# Designing a nanobody against a DUF2442 domain-containing protein

The target is a DUF2442 domain-containing protein from Chloroflexota: MQEPVIHETRNEARGLRFTETHVMVDLADGRIIGVPLHFFPLLEAATDAEKENYRLYGLSIYWDDIDDGIDLTAMISGLYIPPTREYLEELRLSLGARLAATT

The starting nanobody, numbered sequentially along its chain: QVQLQESGGGLVQAGGSLRLSCAASGRTLVINRIGWFRQAPGKEREFVATINRIGGKTYYTDSVKGRFTISRDNAKNTVYLQMNSLKPDDTAVYYCAAPIGSILEVYLESQYDYWGQGTQVTVSS

This is the structural model for those sequences.
Amino acid sequence: MQEPVIHETRNEARGLRFTETHVMVDLADGRIIGVPLHFFPLLEAATDAEKENYRLYGLSIYWDDIDDGIDLTAMISGLYIPPTREYLEELRLSLGARLAATT
Amino acid sequence: QVQLQESGGGLVQAGGSLRLSCAASGRTLVINRIGWFRQAPGKEREFVATINRIGGKTYYTDSVKGRFTISRDNAKNTVYLQMNSLKPDDTAVYYCAAPIGSILEVYLESQYDYWGQGTQVTVSS
């Protein structure tokens, strides 16, 4: 069992998994941060394959297939705001057009 | 609130180089993307380049590919546009811009919400 070394270790994302409503991010120090998917409608609409294709950058996560990501510091600090209904409507139309074009 | 400020514009001879900077301030942690647009006199503003600040993925308009490089320094909340092999046709006011949220069509100016004041680039023959 490895003891934490606070003074020289930066806390960072180590992995993640999805639930129906959240992405659950494991941190190096053993904490788990739950990030509600409804804050990130592109990620929420992503396929399982797209959700699996991510990269970790310290406390940030990036999904190549949707060209978008999450900053966990911003999430924990309450800086993300849930999208408005108007924004979600516009995004849904754009996603529908994009999916139709790729089929 | 986010504020964007461009700098680095000026007069340069054709074939020369300039480096533009876009400094972001305010609630910058939620700004995942910064793009560059330009407007020549009497023309519509056009997309130049964009970068995702987390993943670093870049897009360029065709006329600048191989000559311009967009990059970021997240510690300084700054995005750079290195412009090499400049041509008189590159003469324009250059603007940086950022969207409020995620966007799908990164080349469309209508999807960017915050805009800088612009910096003039003039390329002489």
């Amino acid at each position: 069992m490895q003891e934490p070394v606070i003074h020289e270790t930066r806390n960072e994302a180590r992995g993640l998994r999805f639930t129906e409503t959240h992405v659950m991010v494991d941190l190096a120090d053993g904490r788990i941060i739950g990030v509600p998917l409804h804050f990130f409608p592109l990620l929420e609409a992503a396929t399982d394959a797209e959700k699996e294709n991510y990269r970790l950058y310290g406390l940030s996560i990036y999904w190549d297939d949707i060209d978008d990501g999450i900053d966990l510091t911003a999430m924990i600090s309450g800086l993300y705001i849930p999208p408005t209904r108007e924004y979600l409507e516009e995004l849904r139309l754009s996603l529908g057009a994009r999916l139709a074009a790729t089929t | 609130q986010v504020q964007l400020q461009e700098s680095g514009g000026g007069l340069v001879q054709a074939g020369g180089s300039l480096r533009l900077s876009c400094a972001a301030s305010g609630r910058t942690l939620v700004i995942n993307r910064i793009g560059w647009f330009r407007q020549a006199p009497g023309k519509e503003r056009e997309f130049v380049a964009t970068i995702n600040r987390i993943g670093g993925k870049t897009y360029y308009t065709d006329s600048v590919k191989g000559r311009f490089t967009i990059s970021r320094d997240n510690a300084k909340n700054t995005v750079y546009l290195q412009m090499n092999s400049l041509k008189p046709d590159d003469t324009a006011v250059y603007y940086c811009a950022a969207p409020i949220g995620s966007i799908l069509e990164v080349y469309l100016e209508s999807q960017y919400d915050y805009w800088g004041q612009g910096t003039q680039v003039t390329v002489s023959s």

All structures and binding outcomes here are computer predictions, not measurements.

1. The first variant is I54->F + S102->L. The nanobody's I54, in CDR2, rests against target Y62 and G69. Its S102, in CDR3, touches target L42 and hydrogen-bonds to D68 and, through the backbone, Y87. The pair comes out behind the starting design in the prediction, with no reliable binding pose. Leucine lacks serine's hydroxyl and phenylalanine needs more room than isoleucine, so either mutation could be responsible.

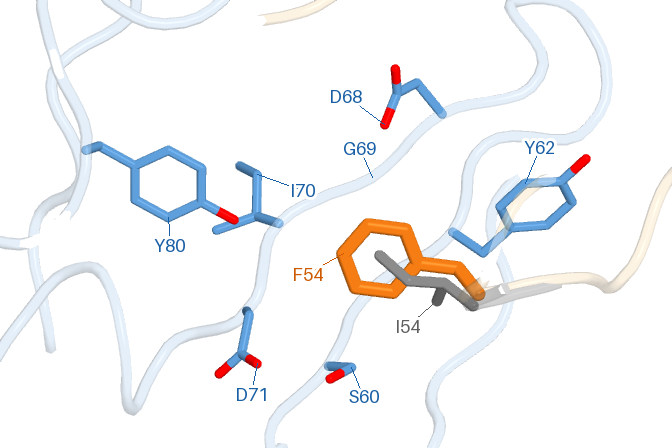
I54->F near target Y62 and G69, with the old side chain gray, the new one orange and target residues blue. In every panel, a dashed line is a polar contact in that particular model; the text counts only contacts that most of the models share.

2. Next comes G55->T + L104->A + L108->F. G55 in CDR2 only grazes target R55, Y57 and Y62. In CDR3, L104 nestles among target L42, L91, S94, L95 and R98, while L108 makes no consistent contact. The combination is predicted to diminish binding sharply, and its placement becomes uncertain. Shrinking L104 is the natural suspect, since alanine would leave a largely hydrophobic patch unfilled, though the other mutations may contribute.

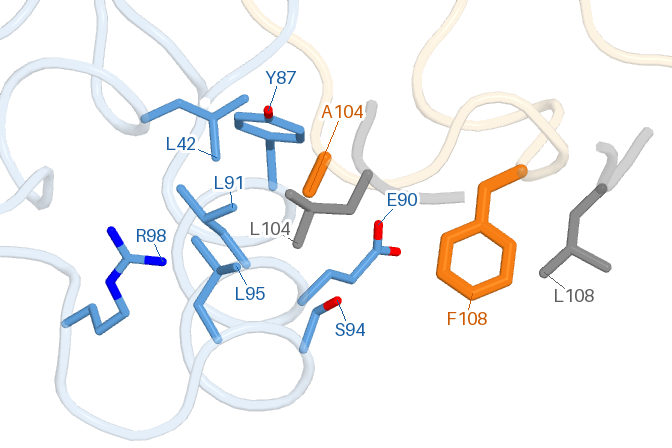
L104->A + L108->F with target L42, L91, S94, L95 and R98.

3. V106->L enlarges a CDR3 residue that just brushes target D67. It is predicted to be tolerated but brings no gain, so valine stays. Leucine makes the same faint contact, and an extra carbon probably has little to offer an aspartate.

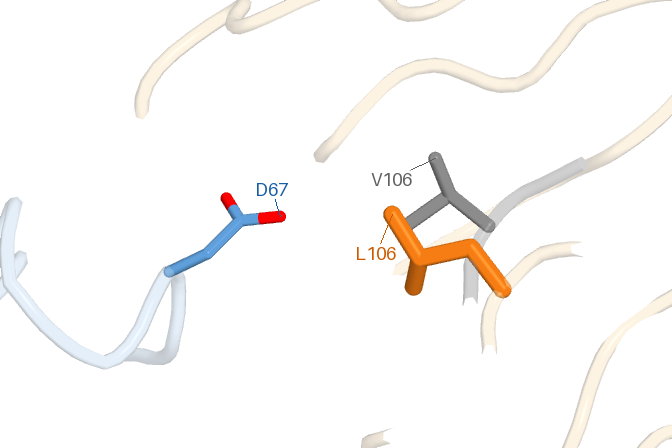
V106->L beside target D67.

4. G55->W + V106->N changes two peripheral residues, the glycine near target R55, Y57 and Y62 and the valine near target D67. The variant comes out far behind in the prediction, without a well-defined pose. Such light contacts do not explain so large a loss, although tryptophan might crowd the target or strain a loop that benefits from glycine's flexibility.

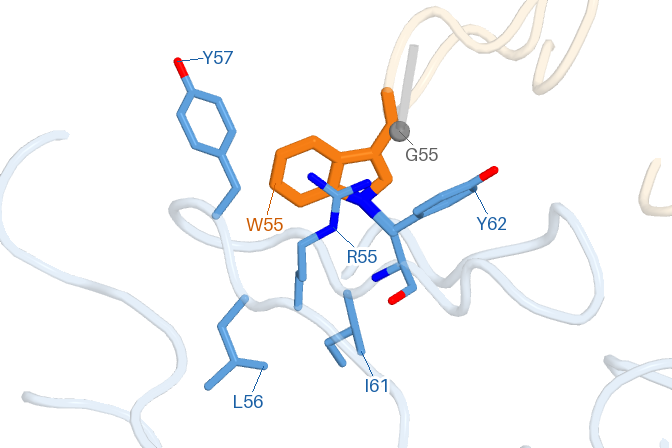
G55->W with target R55, Y57 and Y62.

5. G55->E + G101->D + S102->D introduces three acids. They replace the same CDR2 glycine, a CDR3 glycine that skims target Y87, and the serine bonded to target D68. This is predicted to be severely damaging, and no dependable complex emerges. Repulsion between the new D102 and target D68 is a plausible cause, but the three mutations cannot be separated.

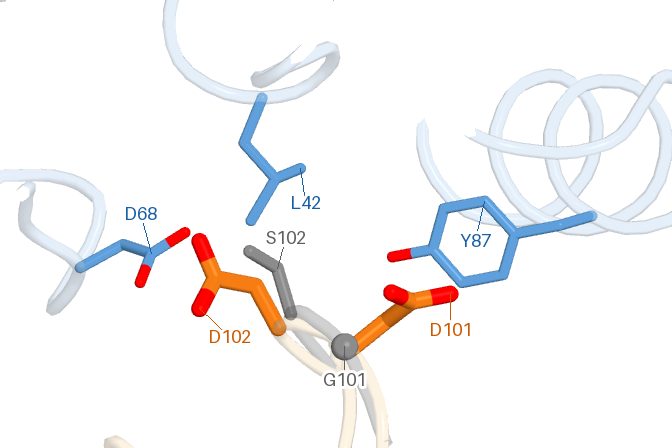
G101->D + S102->D overlaid on the earlier design's pose, with target L42, D68 and Y87.

6. I54->L swaps the residue lying against target Y62 and G69 for its isomer. The mutation is predicted to diminish binding, and the nanobody's position is no longer clear. With size and hydrophobicity essentially unchanged, shape is the likely explanation: isoleucine branches closer to the backbone, which may suit this stretch of target strand.

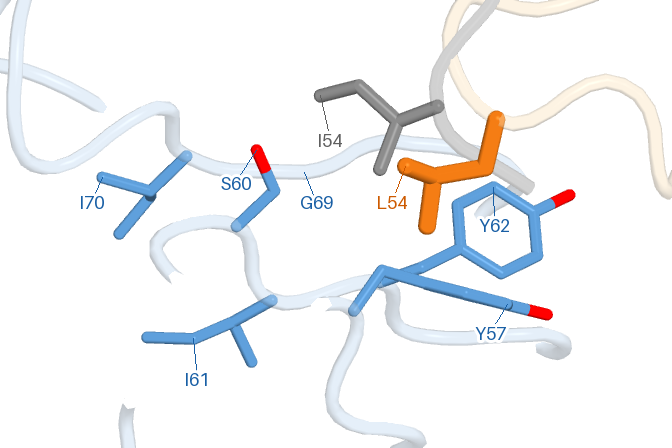
I54->L overlaid on the earlier design's pose, near target Y62, G69 and I70.

7. G55->S + Y59->R + S102->D alters two CDR2 residues, the glycine near target Y62 and a tyrosine lightly touching target D67, along with the serine bonded to target D68. The prediction puts it far behind, with no trustworthy pose. As in variant 5, an acid next to target D68 may be the trouble, though both variants also give up the nanobody's G55.

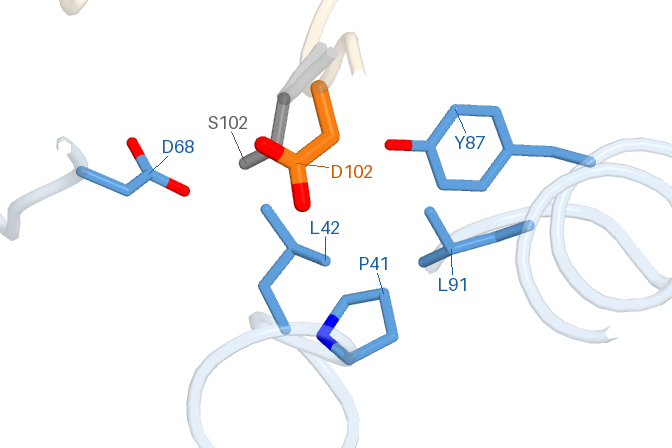
S102->D overlaid on the earlier design's pose, with target L42, D68 and Y87.

8. S102->L + L104->Y replaces two CDR3 residues that share target L42. The serine also bonds to target D68, and the leucine reaches target L91 and L95. The pair is predicted to be damaging and fails to settle into a clear pose. Losing serine's hydroxyl could matter, as could forcing a bulky ring into a site that fits leucine.

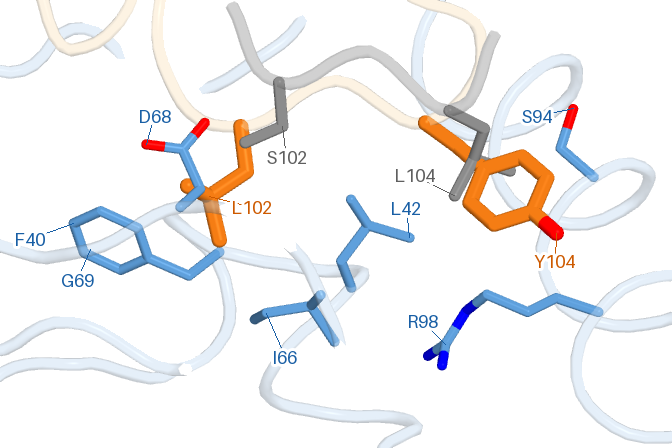
S102->L + L104->Y with target L42, D68, S94 and R98.

9. G101->H adds a side chain where CDR3 makes only glancing contact with target Y87. It is predicted to boost binding and becomes the best design so far. The histidine lies against target I81, P83 and Y87. Flat rings pair well with proline and tyrosine, so it probably fills a space that glycine leaves empty.

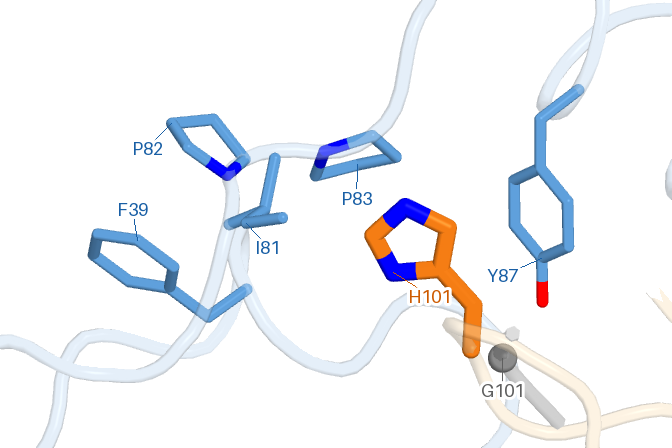
G101->H with target I81, P83 and Y87.

10. Building on H101, the next variant is L29->I + N52->L + R53->K. L29 in CDR1 contacts target A74 and L79. In CDR2, N52 touches target Y62 and hydrogen-bonds to both the backbone and side chain of D67, while R53 has no stable partner. The variant comes out behind in the prediction. I29 keeps leucine's contacts and K53 grazes target D71, but L52 retains only the contact with Y62. Its lost hydrogen bonds are the likeliest cost, even though the nanobody's R33 and Y59 form new ones to target D67.

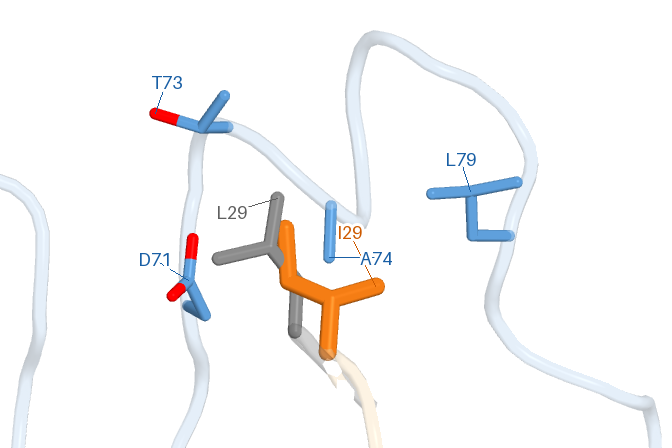
L29->I with target A74 and L79.

11. N52->D puts an acid in place of the amide bonded to target D67. This is predicted to diminish binding. The aspartate still touches target Y62, but it loses both hydrogen bonds and brings a negative charge close to D67. Position 52 appears to need a hydrogen-bond donor, which neither aspartate nor leucine supplies.

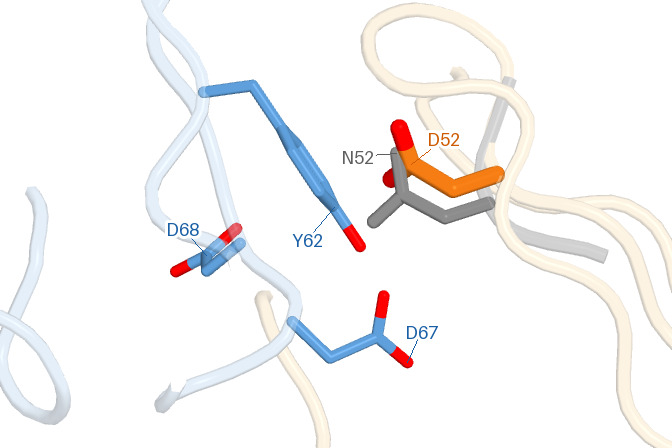
N52->D with target Y62, D67 and D68.

12. N32->Q + R33->N + G55->R spans two loops. In CDR1, N32 hydrogen-bonds to the backbone of target G69 and R33 forms a salt bridge with target D67, while G55 in CDR2 skims target R55, Y57 and Y62. The set is predicted to be damaging. Q32 adds a hydrogen bond to target D68, but N33 loses hold of the target. The new arginine meets target Y57 and Y62 and pairs with D64, yet sits near the target's own R55. That repulsion and the missing D67 salt bridge may outweigh the gains.

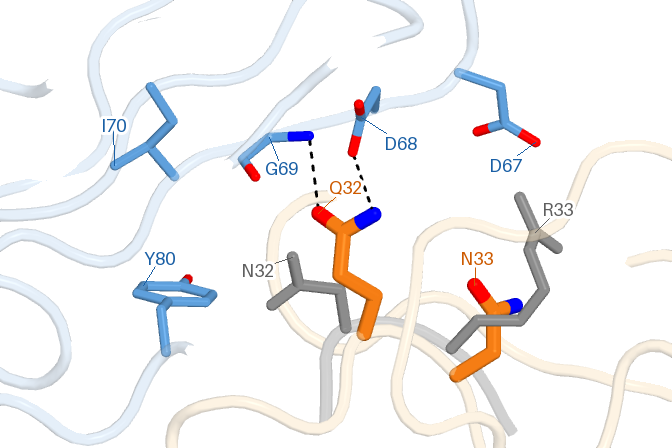
N32->Q + R33->N with target D67, D68 and G69.

13. N32->Q + K57->R changes the asparagine bonded to target G69 and a CDR2 lysine resting on target D67. The pair comes out ahead in the prediction, and both mutations join H101 in the best design so far. R57 keeps the D67 contact and adds a salt bridge and a hydrogen bond to the backbone of target D64, while Q32 only brushes target D68, G69 and Y80. Elsewhere, the nanobody's V30 gains a backbone bond to target L79, and its Y59 bonds to target D67. Arginine's reach and extra donors offer a likely explanation, though neither mutation is tested alone.

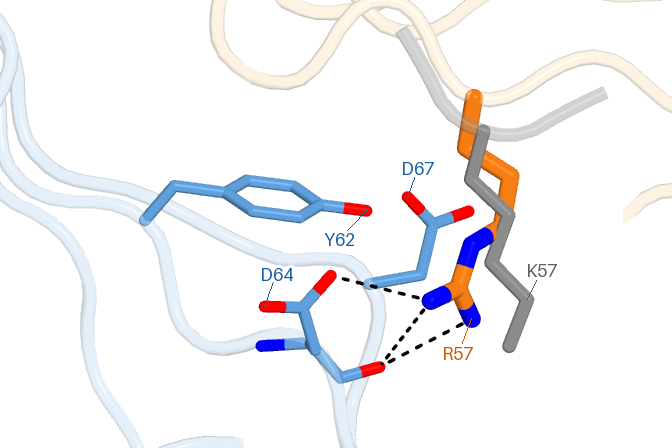
K57->R with target Y62, D64 and D67.

14. V30->I lengthens a CDR1 residue that touches target L79 and Y80 and shares a backbone hydrogen bond with L79. It is predicted to be tolerated, with no advantage, and V30 is kept. Isoleucine holds both contacts but lacks the backbone bond, suggesting that this spot accepts either branched side chain.

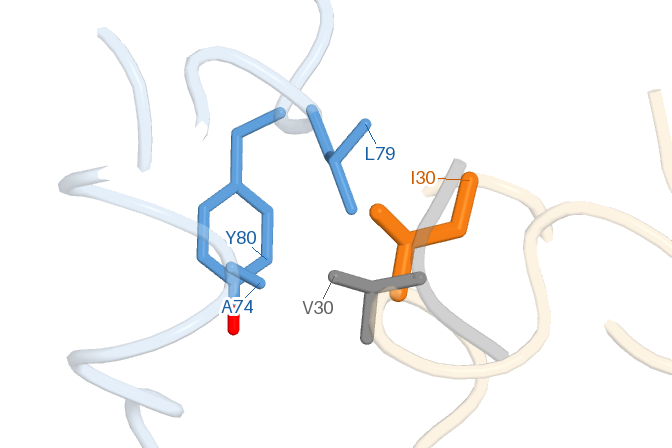
V30->I with target A74, L79 and Y80.

15. L104->E places a charge on the residue surrounded by target L42, L91, S94, L95 and R98. The predicted damage is large, and no convincing pose remains. Burying a carboxylate among leucines is probably too costly for nearby R98 to offset. This single mutation supports the idea that L104 anchors CDR3.

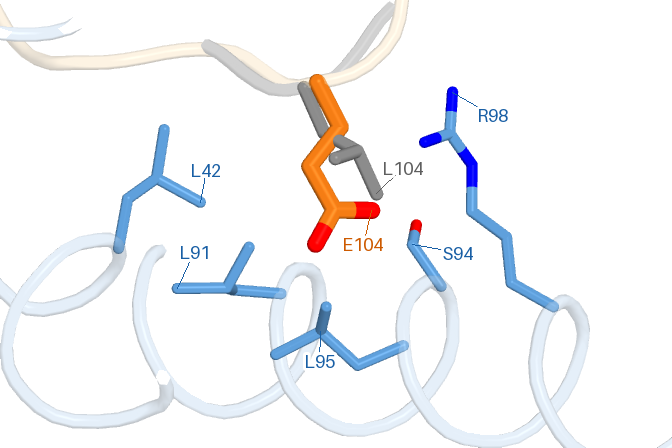
L104->E overlaid on the earlier design's pose, with target L42, L91, S94, L95 and R98.

16. N52->Q + Q111->K + Y114->N extends the amide bonded to target D67 and changes two CDR3 residues with no lasting target contact. The trio is predicted to be advantageous and is carried forward as the best design so far. Q52 lies against target Y62 and D67 while keeping the bond to D67's backbone. K111 grazes target E90 and S94, and N114 makes no steady contact. The nanobody's E105 also trades a salt bridge with target R98 for a hydrogen bond to S94. Glutamine may help by combining a donor with more packing surface, but this variant alone cannot assign credit.

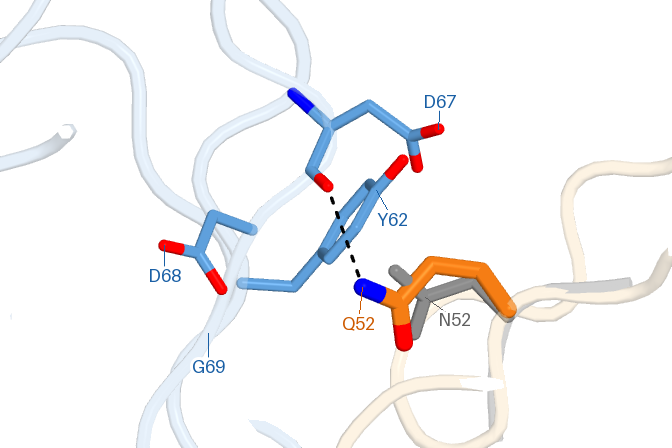
N52->Q with target Y62, D67, D68 and G69.

17. Q52->N restores the shorter amide where glutamine contacts target Y62 and D67, leaving K111 and N114 in place. It comes out far behind in the prediction. Asparagine hydrogen-bonds to Y62 and D67, but the pose shifts: the nanobody's Q32 loses a bond to target D68, and its I54 leaves target G69 and I70. Glutamine's length evidently matters in this background. Why asparagine serves earlier designs so much better is unclear from the contacts.

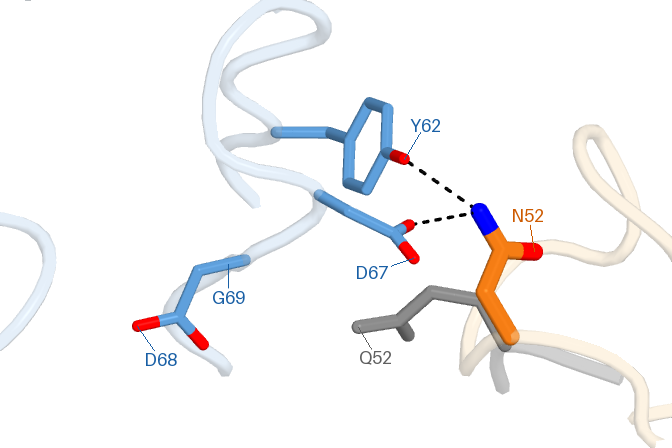
Q52->N with target Y62, D67, D68 and G69.

18. Y59->F removes the CDR2 hydroxyl that hydrogen-bonds to target D67. The prediction is about level with the best design so far, so tyrosine stays. Phenylalanine only skims D67, and the nanobody's Q32 loses its bond to target D68. The hydroxyl may be dispensable because several other nanobody residues already engage D67.

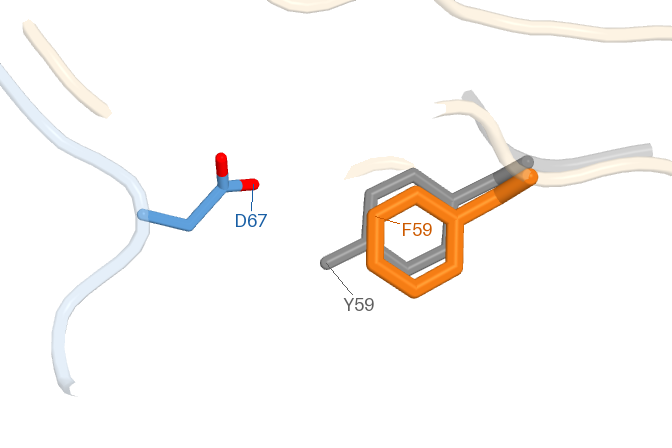
Y59->F beside target D67.

The best design overall is variant 16, which carries N32->Q + N52->Q + K57->R + G101->H + Q111->K + Y114->N. It comes out far ahead of the start in the prediction, with a confidently modelled interface.

Its sequence is: QVQLQESGGGLVQAGGSLRLSCAASGRTLVIQRIGWFRQAPGKEREFVATIQRIGGRTYYTDSVKGRFTISRDNAKNTVYLQMNSLKPDDTAVYYCAAPIHSILEVYLESKYDNWGQGTQVTVSS

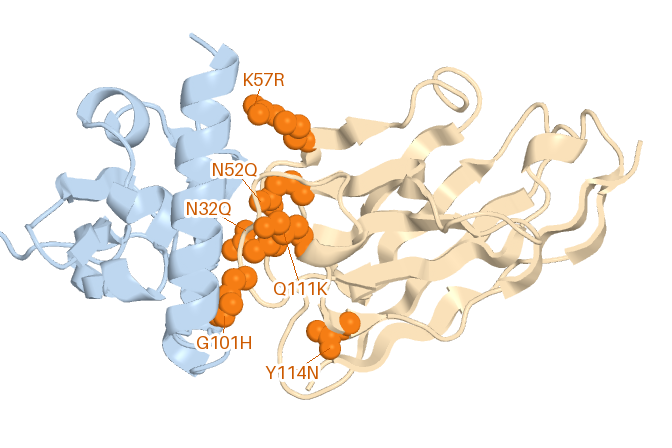
The final complex, with the target pale blue, the nanobody pale orange and side chains that differ from the start as orange spheres.

Against this target, the predictions favor well-fitted packing combined with donors and positive charges facing its aspartates. For packing, the nanobody wants leucine at 104 against target L42, L91 and L95, isoleucine at 54 against Y62 and G69, and histidine's ring at 101 against I81, P83 and Y87. Aliphatic side chains at nanobody positions 29 and 30 suit the patch around target L79.

On the polar side, the favored design pairs its R33, R53 and R57 with target D67, D71 and D64, respectively. Its Q32 and S102 hydrogen-bond to target D68, and its Q52 holds the backbone of D67. Nanobody positions 30, 59 and 106 accept conservative swaps.

The predictions argue against an acid at nanobody position 52 or 104, shortening Q52 in the final design, and even a subtle reshaping of I54. Every variant that replaces the nanobody's G55 or S102 also falls behind, although always with other mutations present, so that warning is less certain.